Client: The target is a bacterial GIY-YIG domain-containing protein: MSDWFCYLLRCADDTLYCGITNDLEKRLVAHNAGEGAKYTRGRTPVMLLYRENCVDKSAALKREIQIKRLPRAQKWLLCGISPQAVG

The starting minibinder is: SEEEEMLEVEVILLLMIRAEVAKELGGVDENDDKSMDKLQDLASDRFEKVTEKELQAFVEKYRKNPAKYKAIAKHLLQ

The predicted pose of the binder on its target:
Amino acid sequence: MSDWFCYLLRCADDTLYCGITNDLEKRLVAHNAGEGAKYTRGRTPVMLLYRENCVDKSAALKREIQIKRLPRAQKWLLCGISPQAVG
Amino acid sequence: SEEEEMLEVEVILLLMIRAEVAKELGGVDENDDKSMDKLQDLASDRFEKVTEKELQAFVEKYRKNPAKYKAIAKHLLQ
């Protein structure tokens, strides 16, 4: 059964999108079909780089707030990617 | 801690913003991915535009009656 996730996508322009969902597979399909968030629709294809299972929706919302506030370098490090690779 | 309280308050504010946006959209079908994504985008944009002054005003409201806002959040999370 679906649980809540907080996730980061790498967009085609090498920006990162943070979101939450209770059905990650369905959400990824939606993003890449151009039916996801406005931010990602102009930046497909998108690639899942990071996901974190959360115990409930409230926990996912808290993580989304925390992750969105991270400096770009720290978001890349969360994904296991060296920030120097982007320039 | 104060950092943990601040995150809780921010989640409550975000939930209330999401509810406001959903009402403005005429309700949102939770099974419709486009409608849910539109809700998330609009609410996120609005939440990011909340100024520090506005956030602190909400924090003060929360601190006067935390139980009220926790109950609102519980309802909105259902």

Consultant: All structures and binding effects here are predictions, as none of these binders has been made or tested.

Client: What happens with E to R at position 10, L to M at position 15 and R to Y at position 18, in the binder's first helix?

Consultant: Predicted binding is far weaker, so the start remains the parent sequence. E10 originally forms a salt bridge with target R69, L15 rests against target L61, and R18 lies near target K57. The variant has no reliable placement. Setting arginine against arginine is a plausible cause, though the mutations cannot be separated.

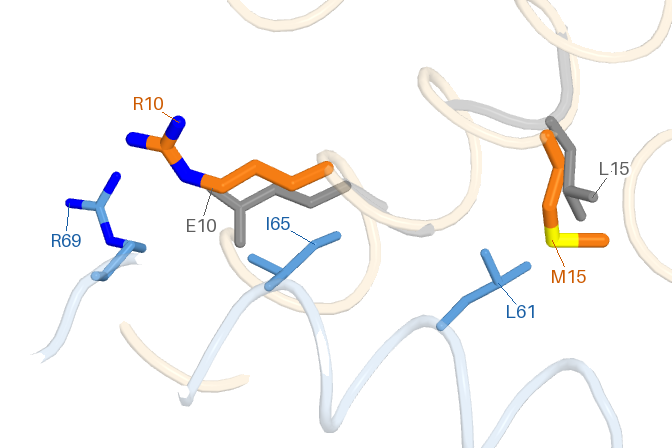
E to R at position 10 and L to M at position 15 near target L61, I65 and R69, with old side chains gray, new ones orange and target residues blue. Here and below, any dashes link polar atoms that lie close in one sampled model; only those that persist from model to model count as bonds in the text.

Client: And K to R at position 34, D to N at 41 and E to D at 48, in helix 2?

Consultant: These give weaker predicted binding and are dropped. N41 still meets target A37 but loses aspartate's hydrogen bond to the target's K38 backbone, which may matter. Position 34 loosens against target E35, while 48 stays marginal.

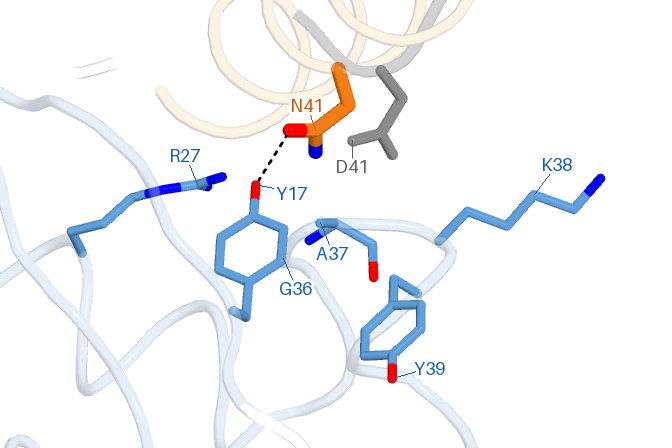
D to N at position 41 with target A37, K38 and neighbors.

Client: What about S to D at position 44 and A to K at 73?

Consultant: Predicted binding is stronger, and this becomes the parent sequence. At 44, a hydrogen bond to target K68 becomes a salt bridge, despite the target's acidic E64 nearby. In helix 4, K73 reaches further than alanine and hydrogen-bonds to target S58, though close to the target's positive K62. Either mutation could be responsible.

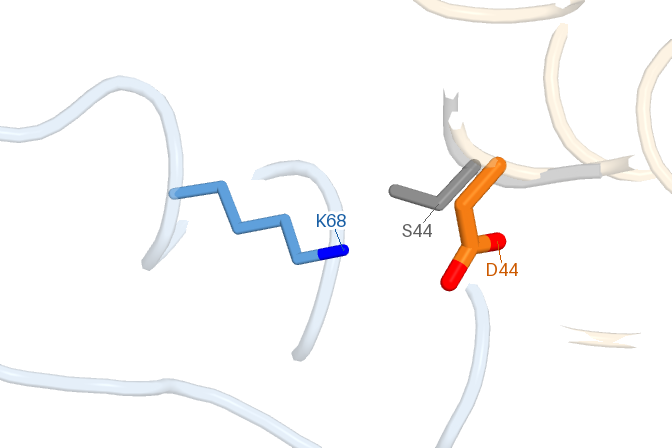
S to D at position 44 beside target K68.

Client: Then L to K at position 14, K to M at 34 and D to E at 37?

Consultant: Predicted binding is about the same, so the parent sequence stays. K14 pairs with target E64 but approaches the like-charged K68. M34 gains contact with target E35, and E37 preserves the salt bridge to target R27. Binder F47, however, leaves target I65, so gains and losses may cancel.

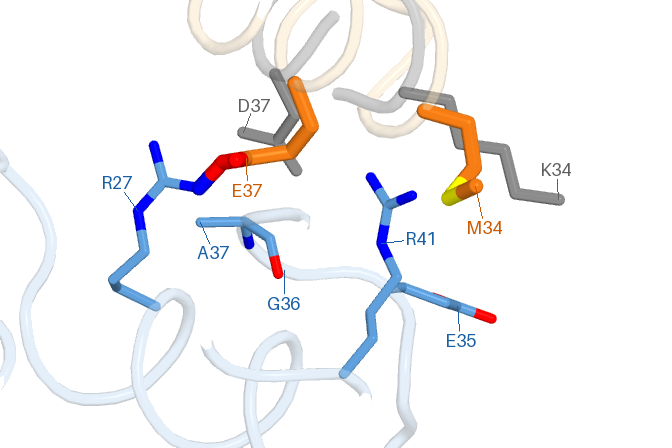
D to E at position 37 and K to M at 34 near target R27 and E35.

Client: How about V to E at position 11, E to D at 48 and L to Q at 77?

Consultant: The prediction is much weaker binding, and none is kept. E11 gains a salt bridge to target K62 and a hydrogen bond to S58, but burying a charge where valine met target L61 is probably costly. Q77 loses leucine's contact with target K57, and 48 stays off the interface.

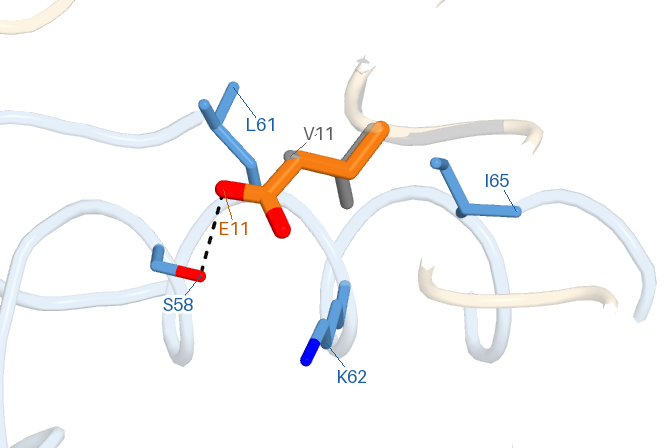
V to E at position 11 among target S58, L61, K62 and I65.

Client: What of S to A at position 35, D to W at 37 and K to E at 38?

Consultant: Stronger binding is predicted, and all three enter the parent sequence. Position 37 trades its salt bridge with target R27 for a broad ring lying against target K26, R27 and A30. That makes tryptophan the likeliest contributor, although 35 and 38, without steady contacts, could act through helix stability or overall charge.

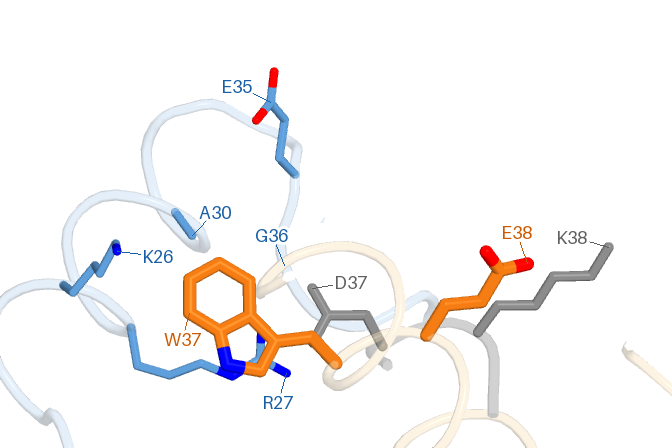
D to W at position 37 and K to E at 38 near target K26, R27 and A30.

Client: And L to W at position 15?

Consultant: Predicted binding is far weaker, so leucine stays. Tryptophan still meets target L61 and adds K57, but its bulk may keep the surrounding helix from seating well.

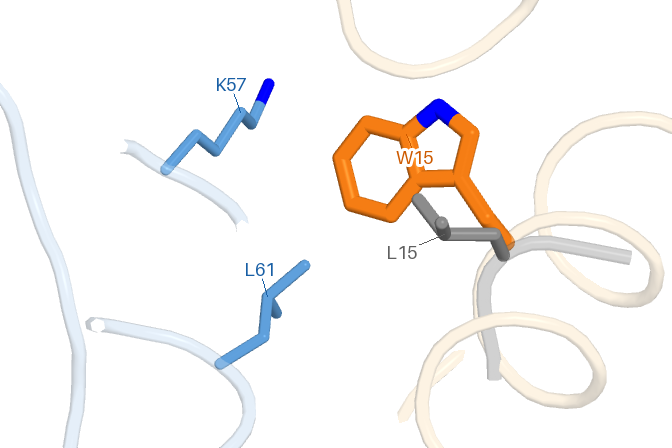
L to W at position 15 beside target K57 and L61.

Client: What follows from E to D at position 3, L to V at 7 and S44's replacement changing again, D to A at 44?

Consultant: Predicted binding weakens, and the parent sequence stands. L7 spans target K62, I65 and Q66, whereas the shorter valine reaches only K62. A44 gives up the salt bridge to target K68. Either loss could matter, while E3 only grazed the target anyway.

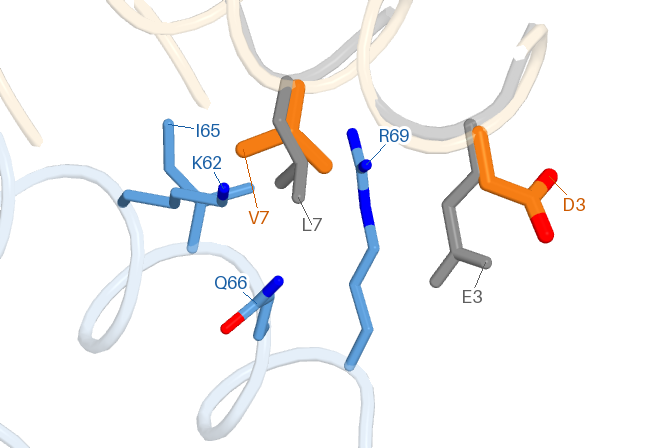
L to V at position 7 and E to D at 3 near target K62, I65, Q66 and R69.

Client: How does Q to R at position 40 fare?

Consultant: It makes predicted binding stronger and joins the parent sequence. The contacts do not explain why: a hydrogen bond to the target's I20 backbone disappears, and arginine sits near the target's equally positive R27.

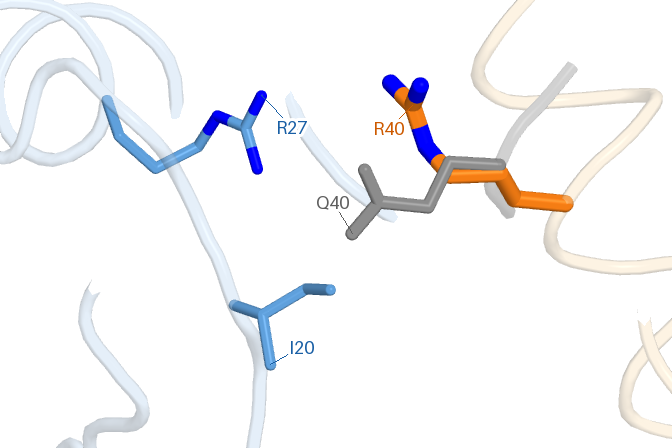
Q to R at position 40 with target I20 and R27.

Client: Now E to R at position 8 and E to Y at 10?

Consultant: Predicted binding is much weaker, and both are discarded. E8 loses its salt bridge to target K62, and E10 its bridge to target R69. Y10 lies against target I65 and R69, but this positive face seems to want acidic partners.

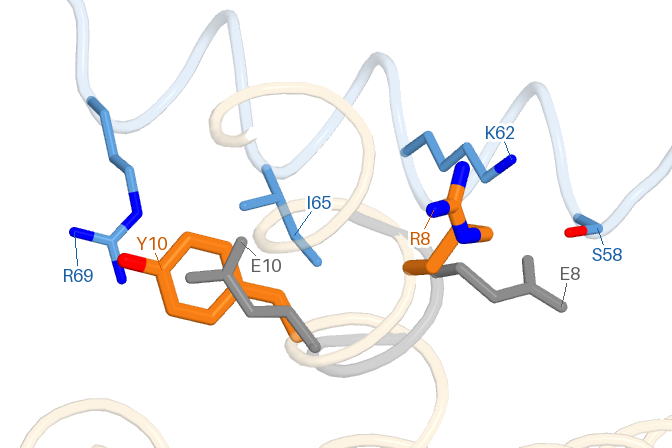
E to Y at position 10 and E to R at 8 near target K62, I65 and R69.

Client: What about L to R at position 7 and K to V at 73?

Consultant: This step gives far weaker predicted binding and is set aside. R7 only brushes target K62 and Q66, where leucine sat snugly, and V73 cannot supply the hydrogen bond to target S58.

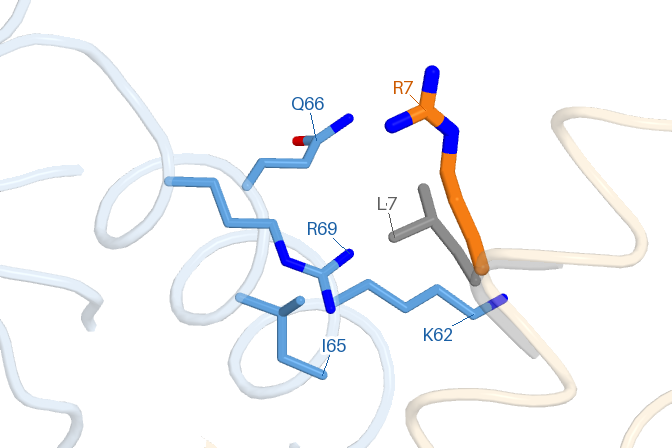
L to R at position 7 near target K62, I65, Q66 and R69.

Client: And L to E at position 7 with K to N at 73?

Consultant: Predicted binding is weaker than the parent sequence's, which stays. E7 touches target K62 and hydrogen-bonds to Q66, but binder E8 loses its salt bridge and N73 misses target S58. The milder drop suggests this positive patch tolerates acid better than arginine, though position 73 differs too.

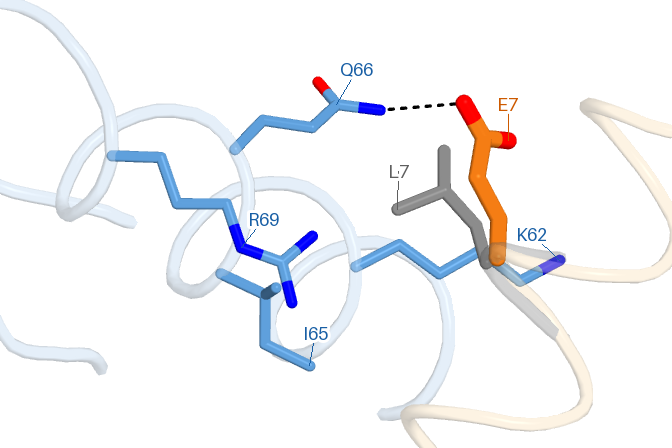
L to E at position 7 near target K62, I65, Q66 and R69.

Client: Suppose E to V at position 8, E to R at 10 and L to P at 15?

Consultant: Far weaker binding is predicted, with no dependable arrangement, so nothing carries forward. The acids that paired with target K62 and R69 are gone, and proline may distort the helix where it met target L61.

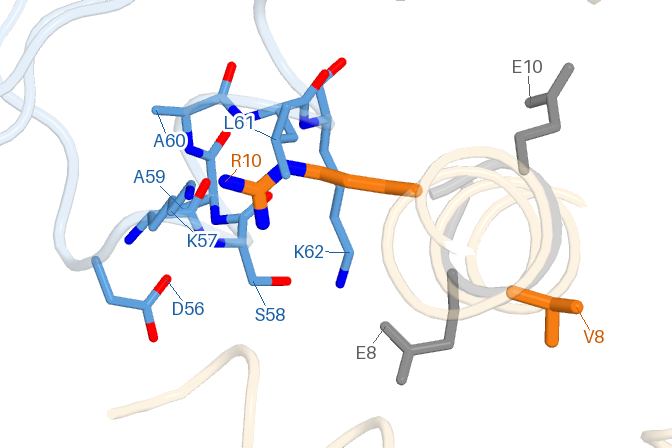
E to R at position 10 and E to V at 8, overlaid on the parent sequence's pose near target S58, L61 and K62.

Client: What does V to H at position 11 do?

Consultant: Alone, it leaves predicted binding much weaker, and valine is retained. V11 nestles against target L61 and K62, whereas the histidine variant has no trustworthy placement. A larger, polar ring probably does not fit there.

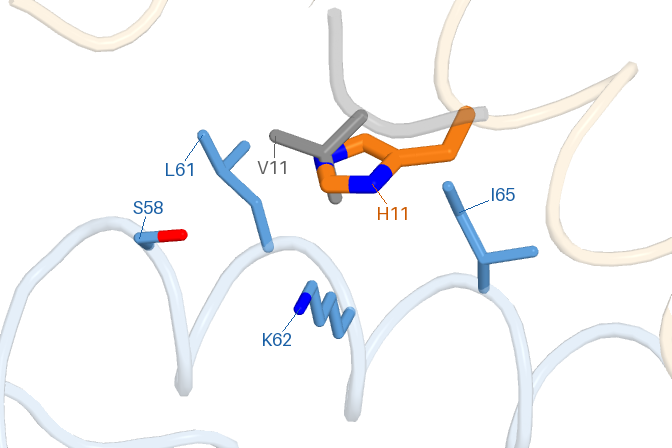
V to H at position 11 among target S58, L61, K62 and I65.

Client: And E to T at position 10, V to I at 11 and D to E at 41?

Consultant: Predicted binding becomes far weaker, and the parent sequence holds. The complex is too uncertain to read contacts from. Threonine cannot form the salt bridge to target R69, isoleucine may crowd target L61, and glutamate may overshoot the target's K38 backbone, but none is isolated.

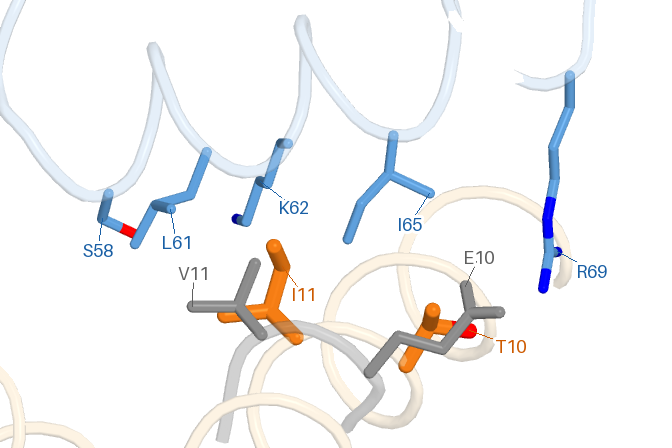
V to I at position 11 and E to T at 10 near target L61, K62, I65 and R69.

Client: How about R to N at position 18?

Consultant: Predicted binding is essentially unchanged, and arginine stays. It only skims target L61, and asparagine makes no steady contact, so this position appears peripheral. Elsewhere, binder D33 and K34 gain salt bridges while W37 loses some contacts.

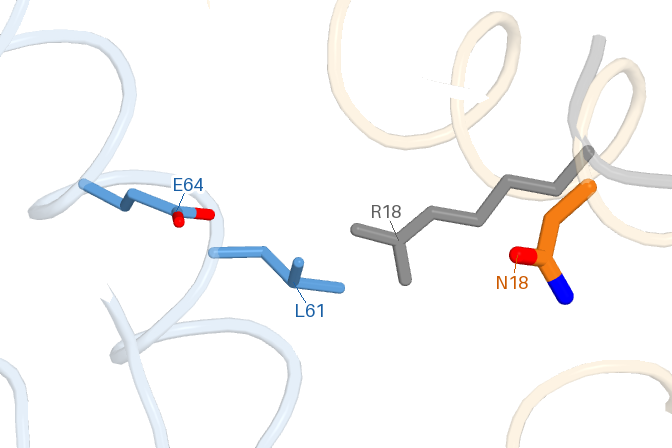
R to N at position 18 near target L61 and E64.

Client: And L to Y at position 15?

Consultant: Much weaker binding is predicted, so it is not adopted. Tyrosine keeps contact with target L61 and hydrogen-bonds to K57. As with tryptophan, the added contact apparently cannot pay for accommodating a ring.

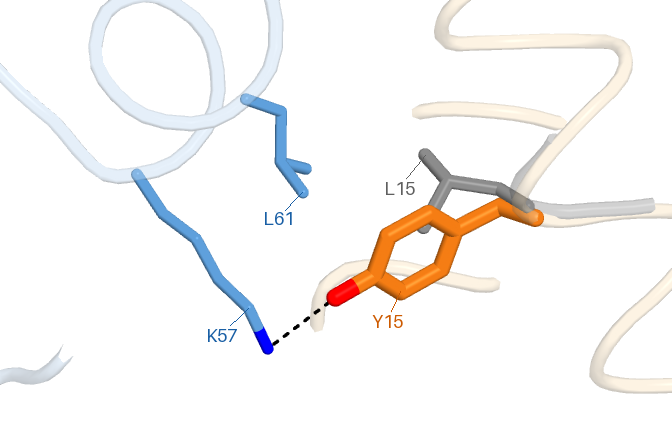
L to Y at position 15 beside target K57 and L61.

Client: Which design is best overall, and what does this target want?

Consultant: The best, with far stronger predicted binding than the start, carries A35, W37, E38, R40, D44 and K73: SEEEEMLEVEVILLLMIRAEVAKELGGVDENDDKAMWELRDLADDRFEKVTEKELQAFVEKYRKNPAKYKAIKKHLLQ

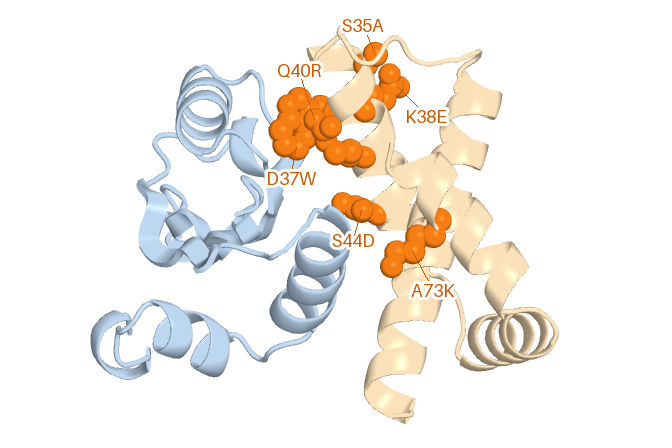
The final complex, with the target pale blue, the binder pale orange and side chains that differ from the start as orange spheres.

The predictions favor compact aliphatic side chains at binder positions 7, 11 and 15, along the target helix bearing L61, K62 and Q66, with F47 against target I65 and L77 against target K57. Around them, they favor acids at 8, 10 and 44, facing target K62, R69 and K68.

They also favor W37 against the target's R27, H31 and adjoining loop, D41 at the target's K38 backbone, and K73 reaching target S58, although these are only changed in combinations. R40 helps for reasons that remain unclear.

The changes to avoid are aromatic rings at 15, bulky or charged residues at 11 and, less certainly, shortening or charging L7 and removing the acids at 8 and 10.